Interviewer: The target is a fungal yippee-like protein: MGFTYRAYLDEEAKRCKIYACSKCNSHLSTFDYLISKDFHGVHGKAYLFENVVNIVVSHESEVREMTTGKHLIRYISCSGCDEELGWKYIKAYERDQKYKEGKFILEKCGLEQIVSVARDRILK

The starting antibody Fv, numbered sequentially along each chain, is: VH: QVQLQESGPGLVKPSQTLSLTCSFSGFSLSNGNVAVGWIRQPSGKGLEWLAHITGNGKTNYNPSLKSRLTISKDTSKNQVSLKITSVTAADTAVYFCAHASQETLAFAYWGQGTLVTVSS VL: DIQMTQSTSSLSASVGDRVTITCRASQSIYEVLNWYQQKPGKAVKLLIYYADKLQSGVPSRFSGSGSGTDYTLTISSLQQEDFATYFCQQGLSKSYTFGQGTKLEIK

This is the structural model for those sequences.
Amino acid sequence: MGFTYRAYLDEEAKRCKIYACSKCNSHLSTFDYLISKDFHGVHGKAYLFENVVNIVVSHESEVREMTTGKHLIRYISCSGCDEELGWKYIKAYERDQKYKEGKFILEKCGLEQIVSVARDRILK
Amino acid sequence: QVQLQESGPGLVKPSQTLSLTCSFSGFSLSNGNVAVGWIRQPSGKGLEWLAHITGNGKTNYNPSLKSRLTISKDTSKNQVSLKITSVTAADTAVYFCAHASQETLAFAYWGQGTLVTVSS
Amino acid sequence: DIQMTQSTSSLSASVGDRVTITCRASQSIYEVLNWYQQKPGKAVKLLIYYADKLQSGVPSRFSGSGSGTDYTLTISSLQQEDFATYFCQQGLSKSYTFGQGTKLEIK
């Protein structure tokens, strides 16, 4: 129902490993957009992604003090079911952390992995 | 081409309820990444944010005015409404509605404003 | 509540001048700072968001800078159409507040 109107990500002629919302199964990202699994969120392991779809980015920003310094973030939720998913990095205040800007954290506990057969294109 | 247009009563007597409507086109207020807000400006003075509502229905109000404000939307009509109760002369202002998106975290597109005068 | 102060209420300049308009926040706002242009009888226009990002369709002579509590809007070569009042606004969470405005007048 809700996820039939969500953008679906396509893999570029590769095997498609899709990360989906664990609650409503909306497609959120793919393995090709995965940058790192070595992050931590509120509920444990978190993954850094270059791009994420089918989300609502909060209109409010928050400054978080992290072990790597201060970051300006905006929380993100699933557009299909409003489940909390993680955050978008808006600004990193340490020079060596700037690579995070514009990128997304999805907490592992909110994700389900879908390994699909090859297909032409997933609707975005 | 995002467009917004405010409509209101022009003149309101003290203690009455002021009702404003924002009619818009060029976008849909159907998801949480888009919001419509209200900002006012008394004559010769600065801008004061009043409230906003997102496409998924979440509302935020200026804390100093919250007890007097109600914002609502009608998604099928592409309208957002604001009510201000118990008005006084201090509520005399030009009232603007404006579009915001998560991309800018700012009010990117504004209506031209509508003047409301509170007078006995 | 975060207060935004534009210490200069009115500024006079000539076409071609480089103009700077300043804005100070009562506490750090982490570059969540927007600039708007208002002309009499016209809709307000967003110029700059996130302190230094130029809104689509805004001429490149406009730029923003700053960090912490201190922010500036710069017009590199003032044009006739830039006669207006300029407002800063903090967009950090909770309440949004605007500066009092700086009216830019042409000499």

Designer: All the structures and binding effects we discuss are computed predictions, and none is a measurement.

Interviewer: What happens in the first round, with VH N33D/V34S/S101T and VL V32I?

Designer: Predicted affinity falls sharply. In the starting design, VH N33 in CDR-H1 hydrogen-bonds to the backbone of target I55 and V57. VH V34 and S101 graze target H59, and VL V32 rests against target L72. The variant has no reliable pose, and no single substitution can be blamed. The starting design remains our template.

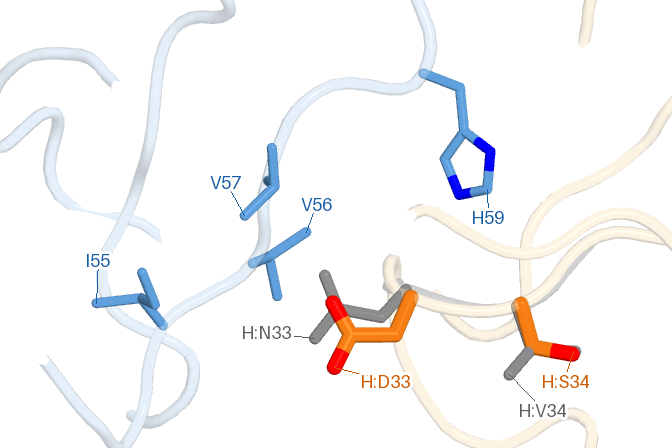
VH N33D/V34S is overlaid on the earlier pose near target I55, V56, V57 and H59, with old side chains gray, new ones orange and target residues blue. Dashes in these pictures mark polar contacts in a single prediction; the text counts only contacts that most of the models share.

Interviewer: What about VH N33L alone?

Designer: Again there is a large fall in predicted affinity. Besides bonding to the target backbone, the asparagine lies against target V56, and its own backbone bonds to target H59. Leucine is similar in size, but its side chain cannot form hydrogen bonds. That is a likely cause, although its placement is uncertain.

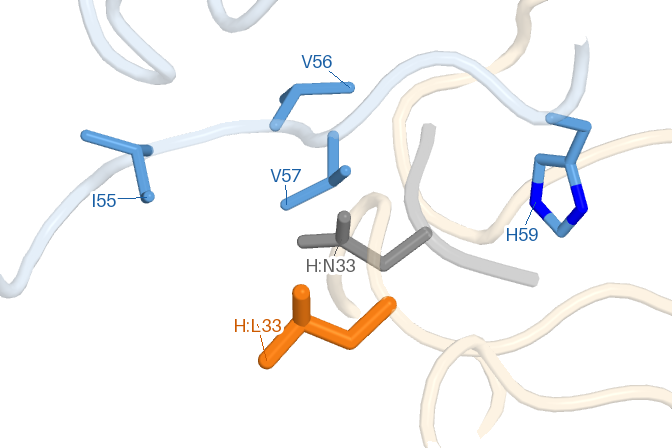
VH N33L is shown with target I55, V56, V57 and H59.

Interviewer: And VH V34A, next door?

Designer: Predicted affinity holds about level. Valine and alanine both just brush target H59, so the extra methyl groups seem to add little. The template keeps valine.

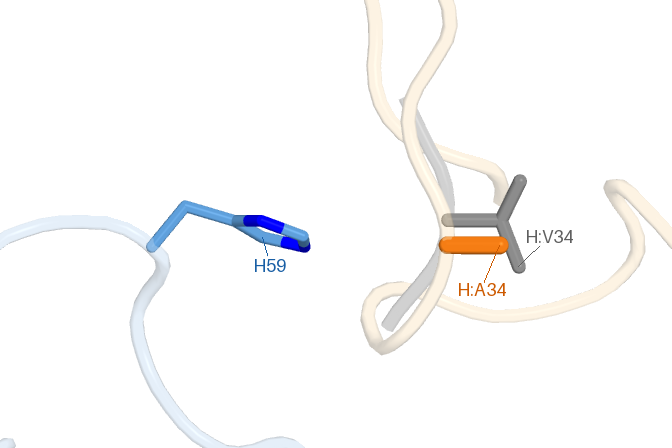
VH V34A appears beside target H59.

Interviewer: How does VH G32D/V34A with VL V32F/K94L fare?

Designer: Predicted affinity falls steeply, and no dependable pose emerges. In the template, the VH G32 backbone bonds to target H59, VL V32 meets target L72, and VL K94 skims target E60. Phenylalanine might crowd its site. Since VH V34A is neutral alone, suspicion rests on the other substitutions.

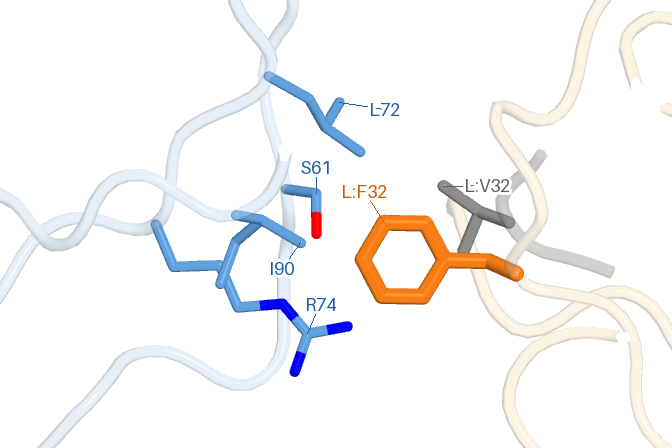
VL V32F is drawn among target S61, L72, R74 and I90.

Interviewer: What does VH A35W with VL K94A do?

Designer: It brings a large fall in predicted affinity. VH A35 only lightly touches target H59, as VL K94 does target E60. Tryptophan may be too bulky, or the lost positive charge may matter, but the new complex is too uncertain to say.

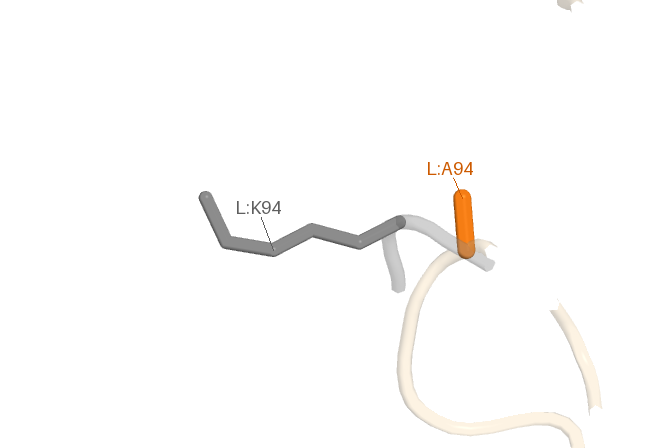
VL K94A is overlaid on the earlier pose, with no target residue close enough to draw.

Interviewer: And VH N56D/S101Q with VL L92F/S93Y?

Designer: Predicted affinity falls far below the template's. The original residues are marginal: VH N56 grazes target D82, VH S101 target H59, and VL L92 target S61 and L72, while VL S93 has no lasting contact. Repulsion between aspartates or aromatic crowding in CDR-L3 is plausible, but there is no trustworthy pose to check.

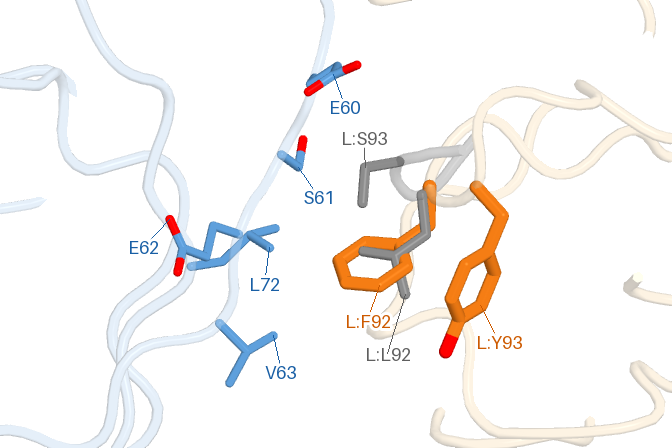
VL L92F/S93Y is shown with target E60, S61, E62, V63 and L72.

Interviewer: What comes of VH K58W in CDR-H2?

Designer: A steep fall in predicted affinity. The lysine forms a salt bridge with target D82, which a bulky, neutral tryptophan cannot replace. The variant cannot be placed reliably, but I infer that the charge pair matters.

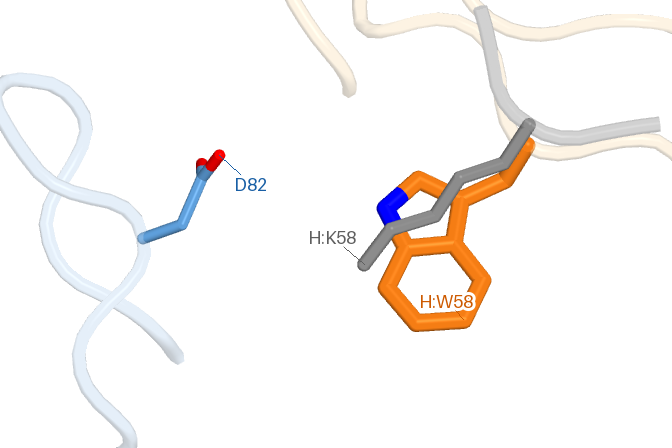
VH K58W appears with target D82.

Interviewer: How about VH L29M in CDR-H1?

Designer: Predicted affinity rises, and this becomes the template. Neither side chain keeps a contact with the target, so the effect looks indirect. VH A35 and T54 now settle against target H59, while the VH G32 backbone loses its bond to that histidine. The more flexible methionine may let the loops sit differently.

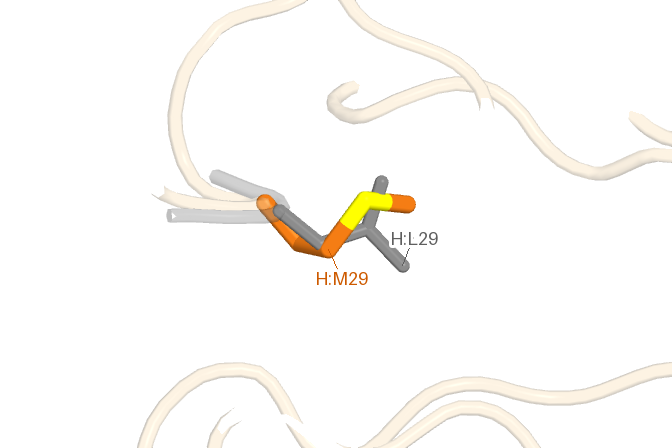
VH L29M is shown with no target residue near enough to draw.

Interviewer: What follows from VH G32I/N56K?

Designer: Predicted affinity falls a long way. In the template, both positions brush target V56, with VH G32 also near target H59 and VH N56 near target D82. Lysine would seem to suit that aspartate, whereas branched isoleucine might strain the loop. Without a credible pose, the contacts leave the result unexplained.

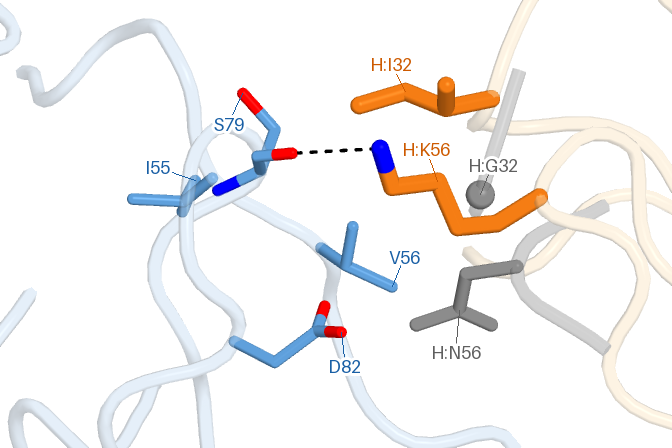
VH G32I/N56K is drawn with target I55, V56, S79 and D82.

Interviewer: And the round with VH G32N/T54S/E103D/L105A?

Designer: Here too, predicted affinity falls sharply. VH T54 leans on target H59, and VH L105 on target H59 and R74, while VH G32 and E103 make only glancing contacts. Serine and alanine may leave the histidine poorly covered, though the new arrangement is unresolved.

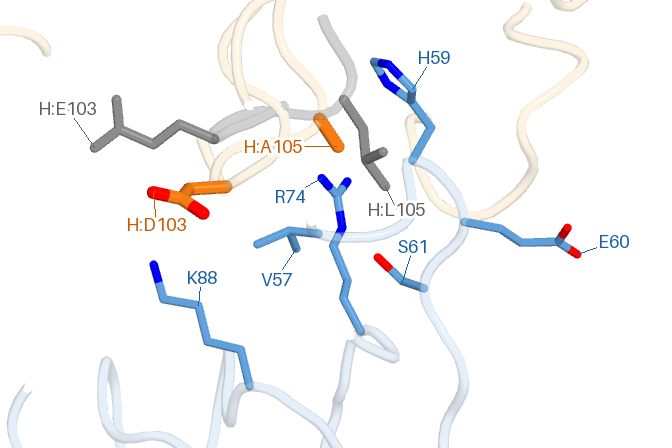
VH E103D/L105A appears with target V57, H59, E60, S61, R74 and K88.

Interviewer: What does VH Q102D do in CDR-H3?

Designer: Predicted affinity falls heavily. The glutamine lies against target V57 and bonds through its backbone to target R74. Aspartate has no well-defined placement, but its short side chain may put a charge where the valine needs a nonpolar neighbor.

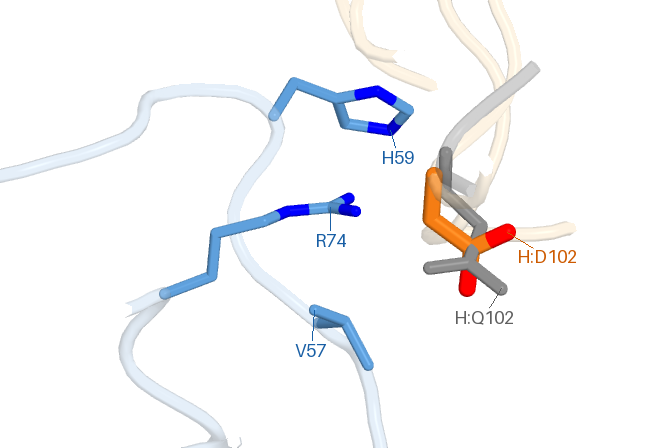
VH Q102D is shown near target V57, H59 and R74.

Interviewer: And VL Y30N in CDR-L1?

Designer: The fall in predicted affinity is large, so the template still carries only VH L29M. The tyrosine spreads across target V63, K70 and Y93, hydrogen-bonding to the lysine and, through its backbone, to the target tyrosine. The variant's pose is doubtful, but asparagine probably cannot replace that broad aromatic surface.

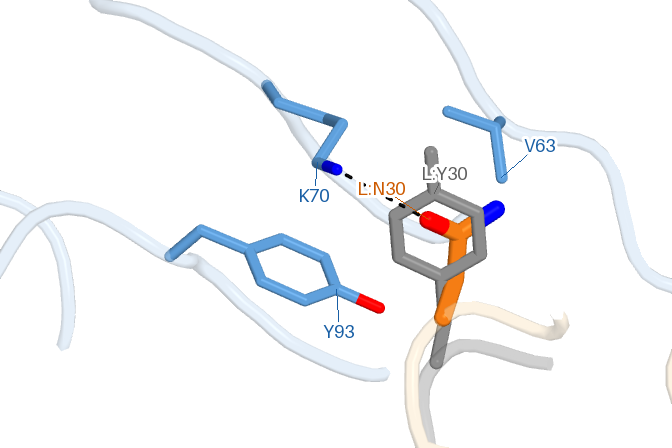
VL Y30N is drawn with target V63, K70 and Y93.

Interviewer: What happens with VH A100S/L105T in CDR-H3?

Designer: Predicted affinity rises greatly, and both substitutions join the template. Where alanine only grazes target H59, serine's hydroxyl hydrogen-bonds to it. Threonine keeps leucine's contact with that histidine but leaves target R74, which now bonds to VL Y50. Small polar side chains appear to suit this spot, though their contributions cannot be separated.

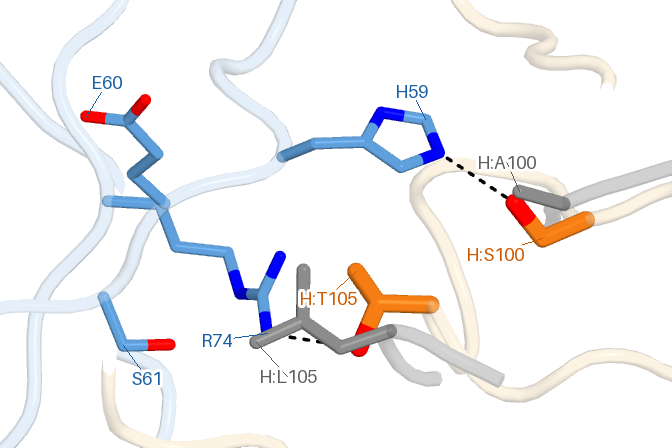
VH A100S/L105T appears with target H59, E60, S61 and R74.

Interviewer: How does VH Q102V with VL E31M compare?

Designer: Predicted affinity falls, so neither is kept. In this template, the glutamine simply rests on target V57. Valine preserves that contact, adding packing against target H59 and a backbone bond to target R74. Methionine, like the glutamate it replaces, lies along target K91. These contacts do not explain the fall, although removing a negative charge beside that lysine could contribute.

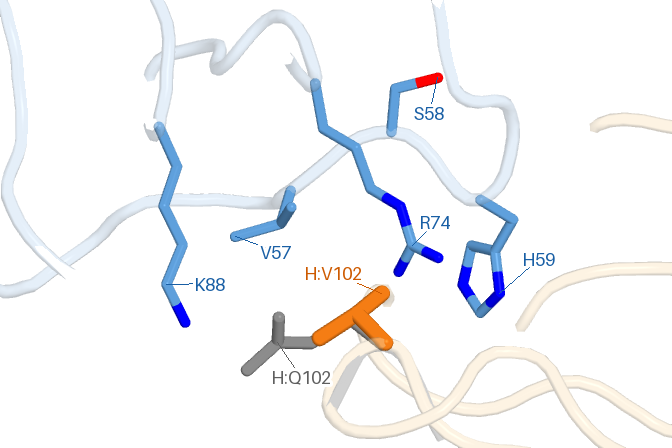
VH Q102V is shown with target V57, S58, H59, R74 and K88.

Interviewer: And VH G32K/Q102E with VL G91R/S95A?

Designer: Predicted affinity rises, making this the template. Where glycine only skims target V56, VH K32 lies against it and bonds to the backbone of target S79. VH E102 stays on target V57 and gains a salt bridge and backbone bond to target R74, perhaps because glutamate reaches farther than aspartate. In CDR-L3, neither original residue has a steady contact; VL R91 now bonds to the backbone of target H59, while VL A95 remains unengaged.

Elsewhere, VH H52 bonds to target E60, VH N60 packs against that glutamate, and VL Y30 regains packing with target K70. VL Y50 loses its bond to target R74, and VL K94 its packing with target E60. Credit belongs to the whole set.

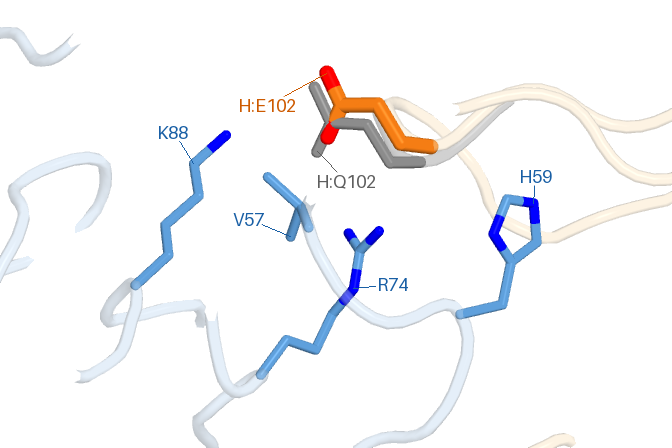
VH Q102E is drawn with target V57, H59, R74 and K88.

Interviewer: Which design is best overall?

Designer: The one carrying VH L29M/G32K/A100S/Q102E/L105T and VL G91R/S95A. Its predicted affinity is far above the starting design's, and its interface is modelled with confidence. Its sequence is: VH: QVQLQESGPGLVKPSQTLSLTCSFSGFSMSNKNVAVGWIRQPSGKGLEWLAHITGNGKTNYNPSLKSRLTISKDTSKNQVSLKITSVTAADTAVYFCAHSSEETTAFAYWGQGTLVTVSS VL: DIQMTQSTSSLSASVGDRVTITCRASQSIYEVLNWYQQKPGKAVKLLIYYADKLQSGVPSRFSGSGSGTDYTLTISSLQQEDFATYFCQQRLSKAYTFGQGTKLEIK

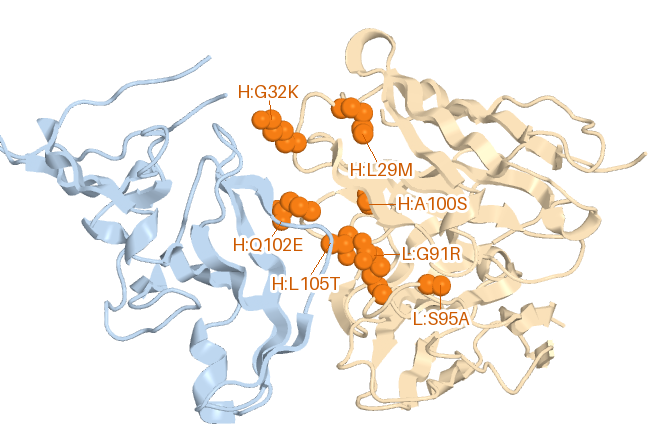
The final complex shows the target in pale blue and the binder in pale orange, with side chains that differ from the start as orange spheres.

Interviewer: What does this target want from a binder?

Designer: The predictions favor asparagine at VH 33 to bond with the target's strand backbone, lysine at VH 58 opposite target D82, and tyrosine at VL 30 across target V63, K70 and Y93. Around target H59, they favor compact side chains, with VH A35, T54 and T105 for packing and VH S100 for a hydrogen bond. Methionine at VH 29 seems to help indirectly, while VL V32 and Y50 cover the nonpolar target residues L72 and I90.

As a group, long charged side chains are also favored: VH E102 for target R74, and VH K32 and VL R91 to reach the target backbone. The clearest things to avoid are leucine at VH 33, tryptophan at VH 58, aspartate at VH 102 and asparagine at VL 30, since each alone makes predicted affinity fall sharply.